Refining a minibinder against a KNR4-like protein

The target is a KNR4-like cell wall assembly/cell proliferation coordinating protein from Eubacteriales, possibly a single domain of it: MDYKKNKYFKDLDFGNHLSITIEDLKKVEDAVGISFPQQYKEFMLFSNGAVGEVGDSYLTIWELEDVEEFYEDCCKDNLDNIVLFASDGAKMGYGFDKNKNEYIVSVPLDSLEIDYVGFCANTFHEFIEYLYNFNWDEE

The starting binder has 68 residues: MTKEEVKKELEEIVEEIVEVLKGLSIKAAMKIFGLVAEDLKEIAKQNLGLKLDLSLIFFKKYKEKKEQ

Here is the predicted structure of the unmutated complex.
């Protein structure tokens, strides 16, 4: 996919200064105990992280090193099935659920509790479209 | 100011908040930082279109202080 021309991705600022390899991804998968979705891995090989707007939504996709560190420090003990990889830049985190292949969920970063986990999308590309189509003024 | 200079000033403010909170667990500290995270994000966006993850920045700086 040409992310720089895709309408859902093109307004992200891509982080390409610290490129990663498939071996880097496998190392983190082993460390946190997950199989990352193929669509996410393809994105991360193109750009190790990103920051910007997806429609009216704000999205930060974390550098791979931060994905591992945040899981180890904040999630492993009390939210161990969730591997966060992104946020809205402030309070909402987004992650993968180890037990629900490719699903993306949300969880508030200021609680990190299973009771506040919410469903966002079935795949990484659907998650980006979900954010793009999100209506902040609805209701 | 340049984007880099504004980013540095915001990161210094986050570091000062970290110093105030450093006796707490990371989870408690992040809960308190959550009270201002959205406001700091909006200030960064409005001043120079600066796109940051304020909670991730806070996490990384808090972790650095705990390791010292």
């Amino acid at each position: 996919m040409d992310y720089k021309k895709n309408k859902y991705f093109k307004d992200l600022d891509f982080g390409n200064h610290l490129s990663i390899t498939i071996e880097d991804l496998k190392k983190v998968e082993d460390a946190v105990g997950i199989s990352f979705p193929q669509q996410y891995k393809e994105f991360m090989l193109f750009s190790n992280g990103a920051v910007g707007e997806v429609g009216d939504s704000y999205l930060t996709i974390w550098e791979l090193e931060d994905v591992e560190e945040f899981y180890e420090d904040c999630c492993k003990d009390n939210l161990d099935n969730i591997v966060l990889f992104a946020s809205d830049g402030a309070k909402m985190g987004y992650g993968f659920d180890k037990n629900k292949n490719e699903y993306i969920v949300s969880v508030p970063l200021d609680s990190l509790e299973i009771d506040y986990v919410g469903f966002c999308a079935n795949t990484f590309h659907e998650f980006i479209e979900y954010l793009y189509n999100f209506n902040w003024d609805e209701e | 100011m340049t984007k880099e200079e504004v980013k540095k000033e915001l990161e210094e403010i986050v570091e000062e908040i970290v110093e105030v909170l450093k006796g707490l667990s990371i989870k408690a500290a992040m809960k308190i930082f959550g009270l201002v995270a959205e406001d700091l994000k909006e200030i960064a966006k409005q001043n120079l279109g600066l796109k940051l993850d304020l909670s991730l920045i806070f996490f990384k700086k808090y972790k650095e202080k705990k390791e010292q």

The target site combines a helical patch around Phe70 and Cys74, strands bearing Tyr58, Thr60 and Ser87, and loops containing Trp62, Asp88 to Lys91 and Leu109 to Leu112. The binder meets it with its second and third helices and the loop between them. All structures and binding outcomes here are predictions, with no affinity measurements behind them. Each variant is made from, and compared with, the best design so far, called the working design.

M30L replaces a second-helix methionine that rests on target Phe70. The predicted effect is positive, and the substitution is kept. Leu30 touches the same ring, so the gain may come from a less flexible side chain making the same hydrophobic contact.

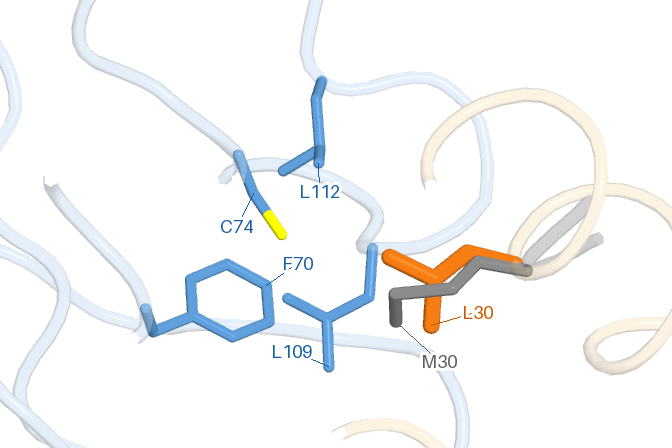
M30L near target Phe70 and Cys74, with the old side chain gray, the new one orange and target residues blue. In every panel, a dashed line is a polar contact in that particular model; a bond that most other predictions lack is treated as absent in the text.

L30I+L54H changes that leucine and Leu54, whose backbone hydrogen-bonds to target Gly89. The predicted effect is strongly negative, and no reliable bound arrangement emerges. Isoleucine's branching may suit the helix poorly, or histidine may disturb the backbone pairing.

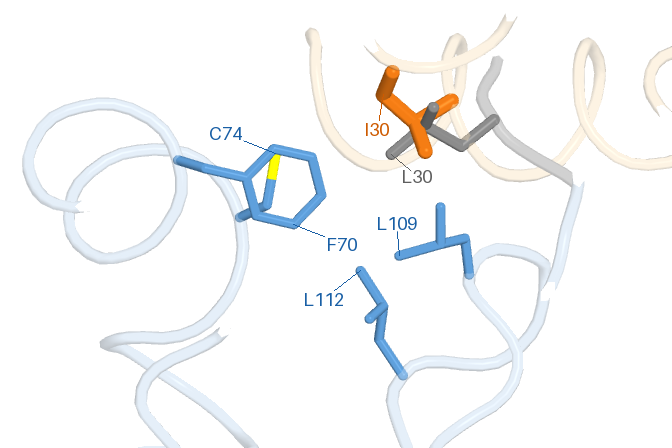
L30I near target Phe70 and Cys74.

K27Q+L30Y+K31E+K51Q alters Leu30, two lysines that graze the target, and Lys51, which lies against target Val51, Gly52 and Tyr58. This has a large negative predicted effect. Tyr30 extends to target Leu109 and Asp110, while Gln51 loses target Gly52. Placing Glu31 near target Asp110 may add repulsion.

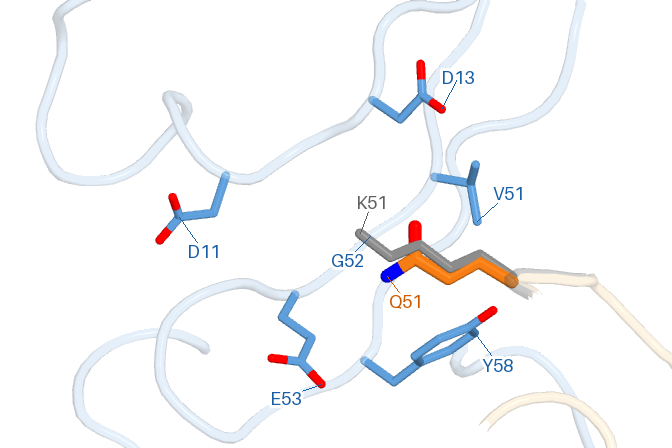
K51Q near target Val51, Gly52 and Tyr58.

In I26L+S55E, the original isoleucine contacts target Cys74, and the serine hydrogen-bonds to the backbone of target Ala90. The predicted effect is sharply negative, leaving no dependable model of the complex. Glutamate may be too long to replace a serine so close to the target backbone.

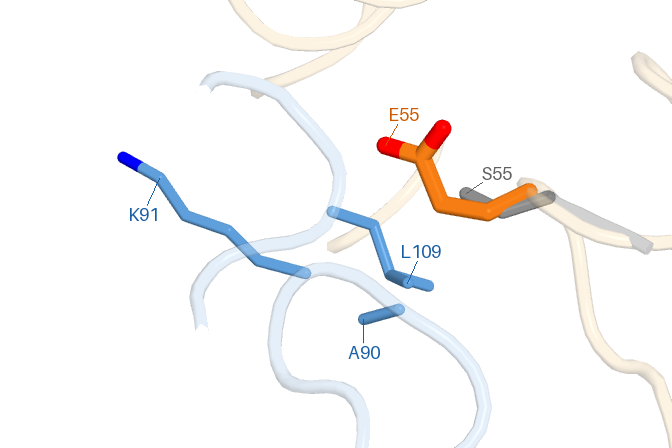
S55E near target Ala90 and Lys91.

K51I+D53H changes the binder's loop at Lys51, beside target Tyr58, and at Asp53, which hydrogen-bonds to target Thr60, Trp62 and Ser87. Again the predicted effect is strongly negative. The binder cannot be placed with confidence, plausibly because histidine cannot reproduce the carboxylate's bonds.

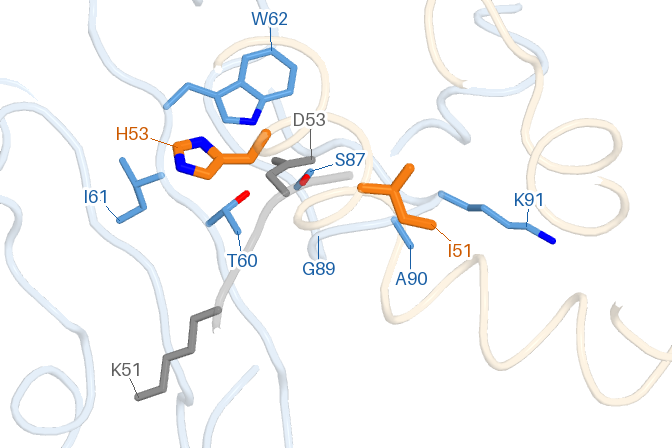
D53H and K51I overlaid on the earlier pose, with target Thr60, Trp62 and Ser87.

K41S+L56V+F59M replaces three well-connected residues. Lys41 lies against target Tyr58, Gly89 and Ala90 and hydrogen-bonds to the target's Asp88 backbone. Leu56 contacts target Trp62 and Asp66, and Phe59 covers target Glu69, Phe70, Asp73 and Cys74. The predicted effect is heavily negative. Ser41 scarcely reaches the target, and Val56 and Met59 lose target Asp66 and Glu69 respectively, suggesting an underfilled interface.

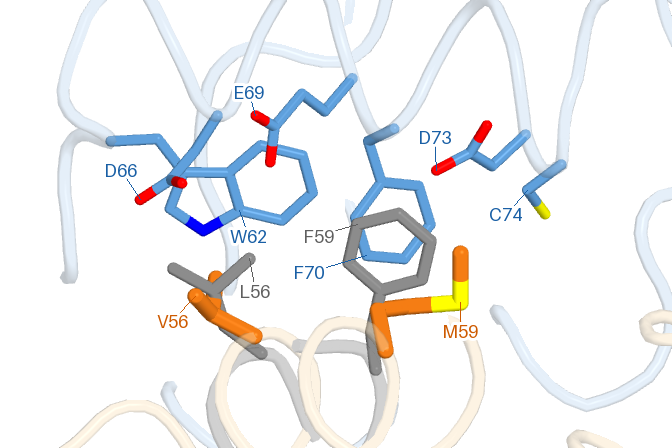
F59M and L56V near target Trp62, Asp66 and Phe70.

D53S changes only the aspartate bonded to target Thr60, Trp62 and Ser87. On its own it has a large negative predicted effect, with no credible binding mode. Serine is polar, but presumably lacks the reach and the paired oxygens that this cluster of hydrogen-bond donors needs.

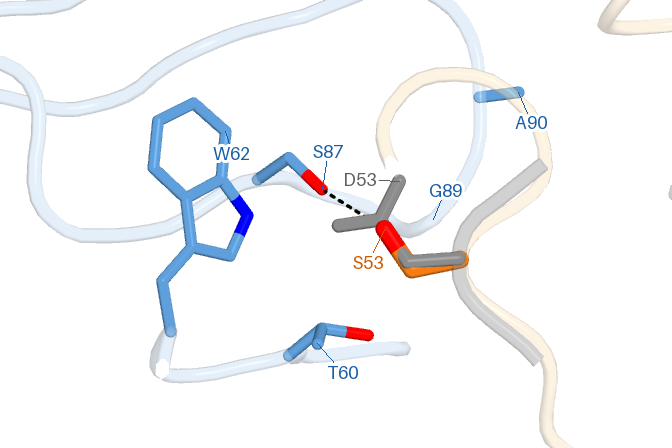
D53S near target Thr60, Trp62 and Ser87.

I26L+L30Q+K41E+K60M alters the residues touching target Cys74, Phe70 and Asp88, plus Lys60, which forms a salt bridge with target Asp66. The predicted effect is strongly negative, and the binder's placement becomes uncertain. Removing two positive charges and adding a negative one probably suits this acidic surface badly.

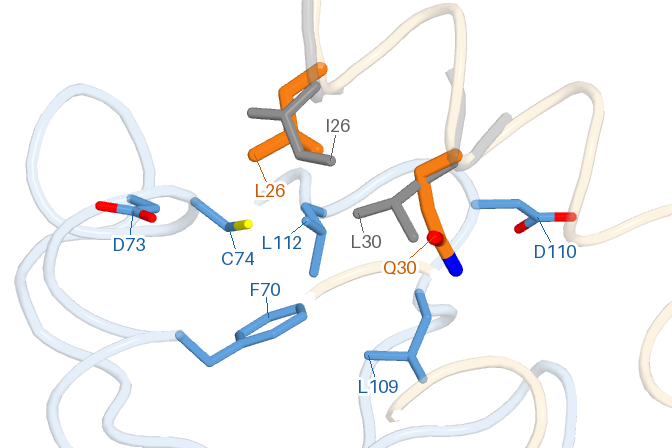
L30Q and I26L overlaid on the earlier pose, with target Phe70 and Cys74.

I26K+G34W+L50F+L56K replaces Ile26 and Leu56, which sit on target Cys74 and Trp62, along with Gly34 and Leu50, which only brush the target. Here the predicted effect is severely negative, without a trustworthy complex. Charges may be unwelcome at the two hydrophobic contacts, and tryptophan may not fit where glycine was.

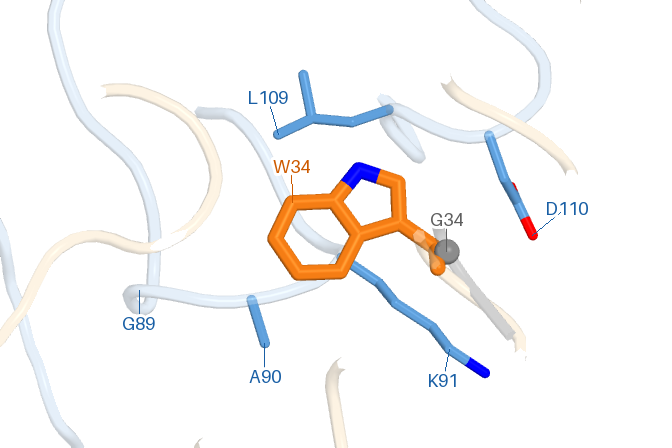
G34W near target Lys91 and Asp110.

S25E+K51Y pairs a serine that has no steady target contact with the loop lysine on target Val51, Gly52 and Tyr58. The predicted effect is positive, and both substitutions enter the working design. Tyr51 keeps those neighbors and adds target Glu53, which also gains a salt bridge from binder Lys45. A broad ring plausibly covers this strand surface better, though Glu25 could contribute from outside the interface.

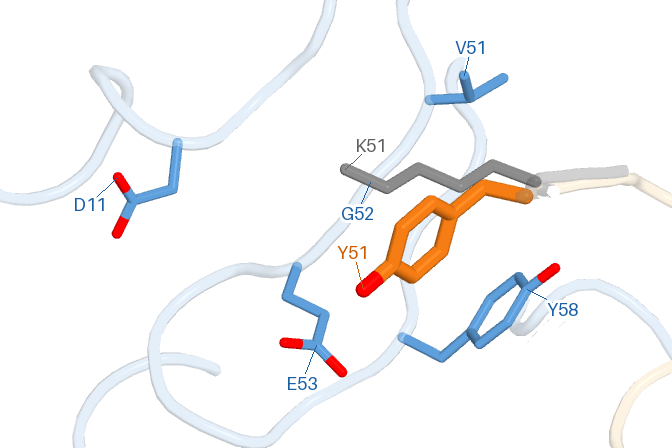
K51Y near target Val51, Gly52, Glu53 and Tyr58.

K31L+K41M+L56A changes Lys31, now against target Asp110, Lys41 by target Asp88, and Leu56 on target Trp62. A strongly negative predicted effect follows, with no well-defined pose. Methionine cannot supply the lysine's hydrogen bond, and alanine probably leaves a gap.

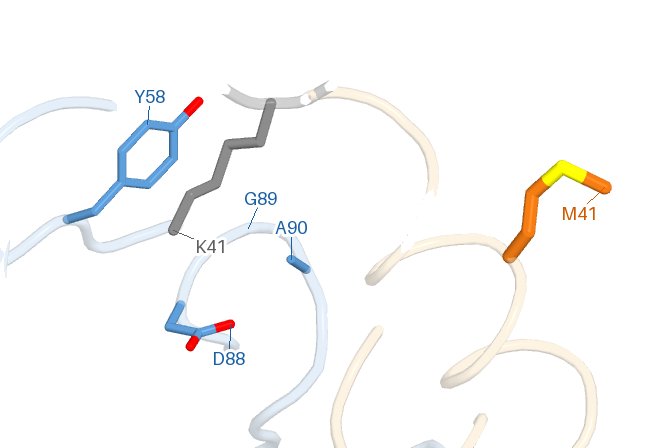
K41M overlaid on the earlier pose, with target Tyr58 and Asp88.

V14I+V20K+G23D+K27L changes three residues away from the interface and Lys27, which now touches target Leu112. The predicted effect is positive, so all four are carried forward. Leu27 settles against target Cys74, possibly extending the hydrophobic contact made by binder Ile26. The other three still make no steady contact and might act through the binder's fold.

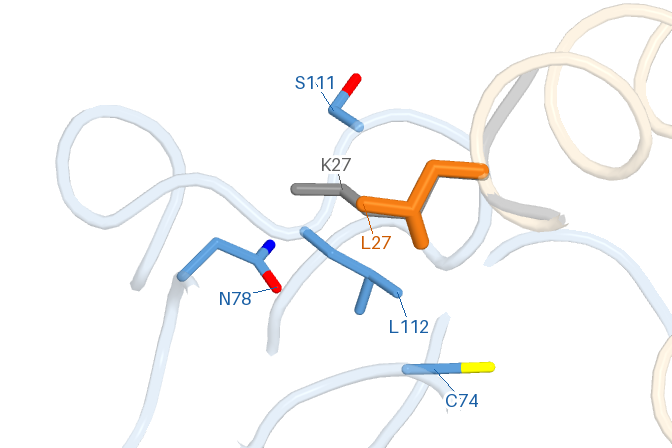
K27L near target Cys74 and Leu112.

K41A trims the lysine that spans target Tyr58, Gly89 and Ala90 and bonds to the target's Asp88 backbone. Its predicted effect is negative. Ala41 retains only target Ala90, and binder Lys45 loses its salt bridge. Lysine appears useful both for its long hydrocarbon stem and for its amino tip.

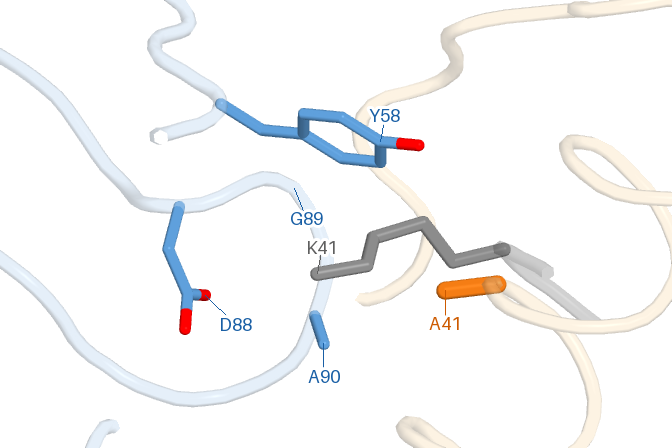
K41A near target Tyr58, Asp88 and Ala90.

L27K+L35F+F59Y alters Leu27 on target Cys74, the noncontacting Leu35, and Phe59 on the target helix. The predicted effect is negative. Lys27 returns to target Leu112, Phe35 skims target Lys91, and Tyr59 hydrogen-bonds to target Asp73 and the target's Glu69 backbone. Those bonds may not repay the cost of shedding water, or the loss of Leu27 may outweigh them.

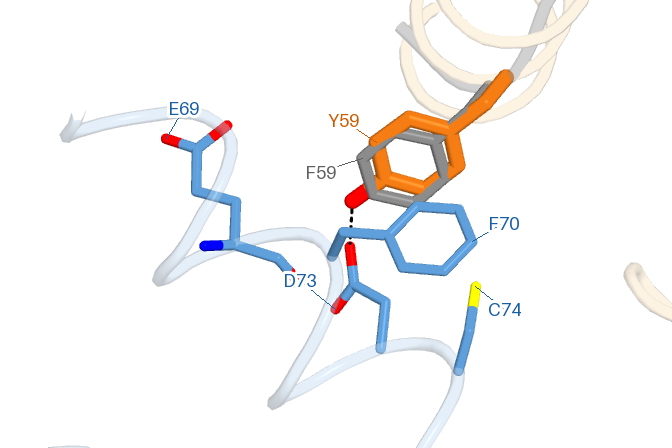
F59Y near target Glu69, Phe70 and Asp73.

K41Y+Y51A+L52I replaces three residues adjoining target Tyr58, including Leu52, whose backbone hydrogen-bonds to it. This time the predicted effect is strongly negative. The binder shifts: Tyr41 and Ala51 have no lasting contacts, and Ile52 ends up against target Phe70. Losing the grip around target Tyr58 probably allows the move.

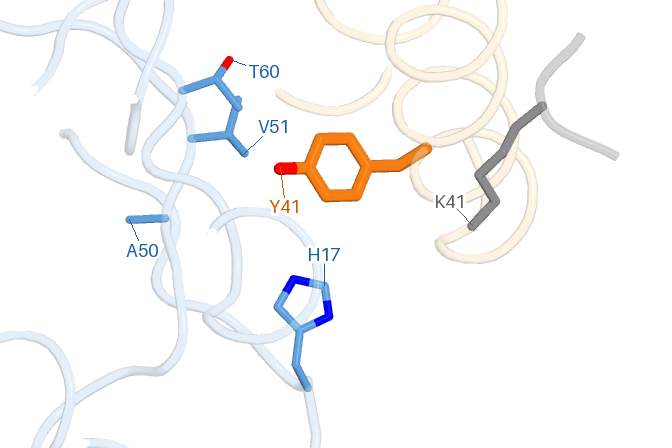
K41Y with the old binder overlaid on the new pose, near target His17, Val51 and Thr60.

K31Y+L35Q+L48E changes Lys31, on target Asp110, and two leucines without steady contacts. The predicted effect is positive, and this becomes the working design. Tyr31 and Gln35 only graze target Asp110, Glu48 stays clear, and the salt bridge from binder Lys45 disappears, so contacts do not explain the gain. Making exposed leucines polar may help.

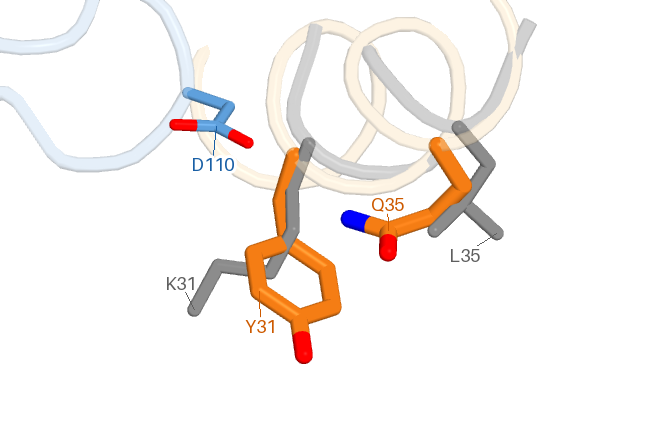
K31Y and L35Q near target Asp110.

L50Y+L52K+L56M alters Leu50, which brushes target Tyr58, Leu52, bonded to it through the backbone, and Leu56 on target Trp62 and Asp66. The predicted effect is steeply negative. Yet Tyr50 gains a hydrogen bond to the target's Gly89 backbone, Lys52 preserves the backbone bond, and Met56 adds target Phe70. The cause is unclear, although the leucines may support the binder's own structure.

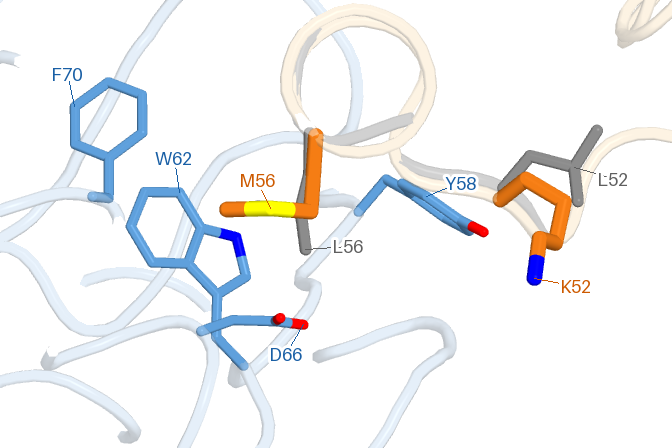
L56M and L52K near target Tyr58, Trp62 and Phe70.

L30F enlarges the leucine on target Phe70. The predicted effect is negative. Phe30 also reaches target Leu109 and Asp110, but binder Leu27 leaves target Cys74, and binder Lys41 and Lys45 lose target Ala90 and Tyr58 respectively. The ring seems bulky enough to nudge the helix out of place.

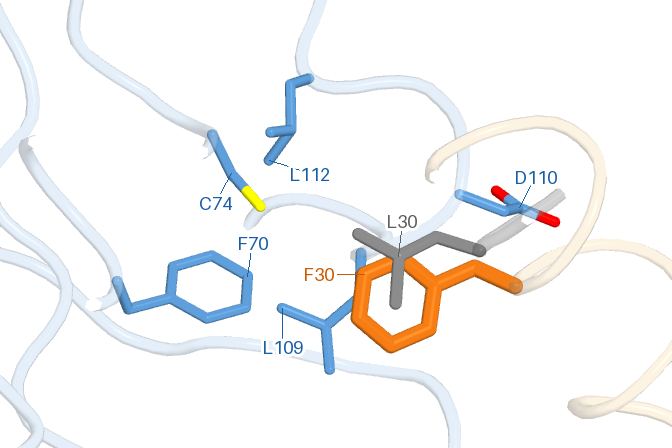
L30F near target Phe70, Leu109 and Asp110.

L30Q+L56W+F59R+K63T replaces three hydrophobic residues facing target Phe70 or Trp62, plus Lys63, which forms a salt bridge with target Asp73. The predicted effect is strongly negative. Trp56 gains contacts and Arg59 bonds to the target's Leu109 backbone, but Gln30 leaves target Phe70, Thr63 disengages, and binder Ile26 and Leu27 both lose target Cys74. Polar groups probably disrupt this hydrophobic cluster.

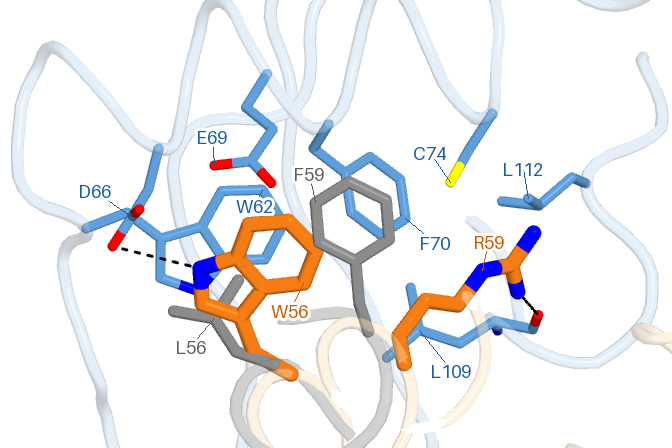
F59R and L56W near target Trp62, Phe70 and Leu109.

The best design overall carries V14I+V20K+G23D+S25E+K27L+M30L+K31Y+L35Q+L48E+K51Y. Its interface is confidently modelled, and the predicted effect relative to the start is strongly positive. Its sequence is: MTKEEVKKELEEIIEEIVEKLKDLEILAALYIFGQVAEDLKEIAKQNEGLYLDLSLIFFKKYKEKKEQ

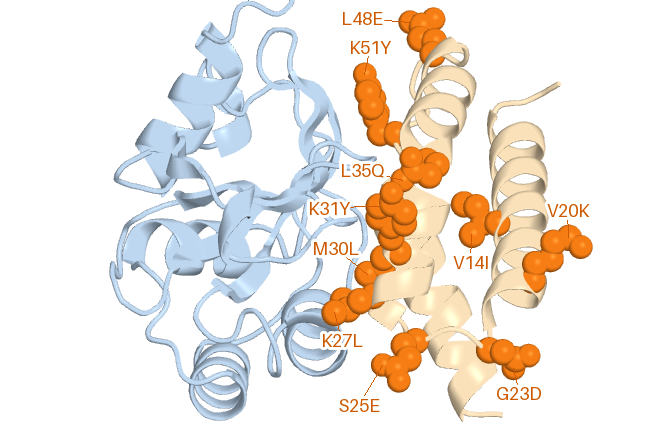
The final complex, with the target pale blue, the binder pale orange and side chains that differ from the start as orange spheres.

The predictions favor a binder that holds its loop against the target's strands while covering the Phe70 and Cys74 patch. Single substitutions give the clearest guidance: aspartate at binder position 53 to bond with target Thr60, Trp62 and Ser87, a long lysine at 41 to reach the target's Asp88 backbone, and leucine at 30, preferred to both methionine and phenylalanine.

Combined substitutions suggest, less firmly, that the binder should keep hydrophobic Ile26, Leu27, Leu56 and Phe59, aromatic Tyr51, a small hydrogen-bonding Ser55, and positively charged Lys60 and Lys63 opposite the acidic target helix, along with the backbone bonds at 52 and 54. The predictions disfavor shortening binder Asp53 or Lys41, crowding position 30, and putting polar groups into the hydrophobic patch, even when a substitution brings new contacts.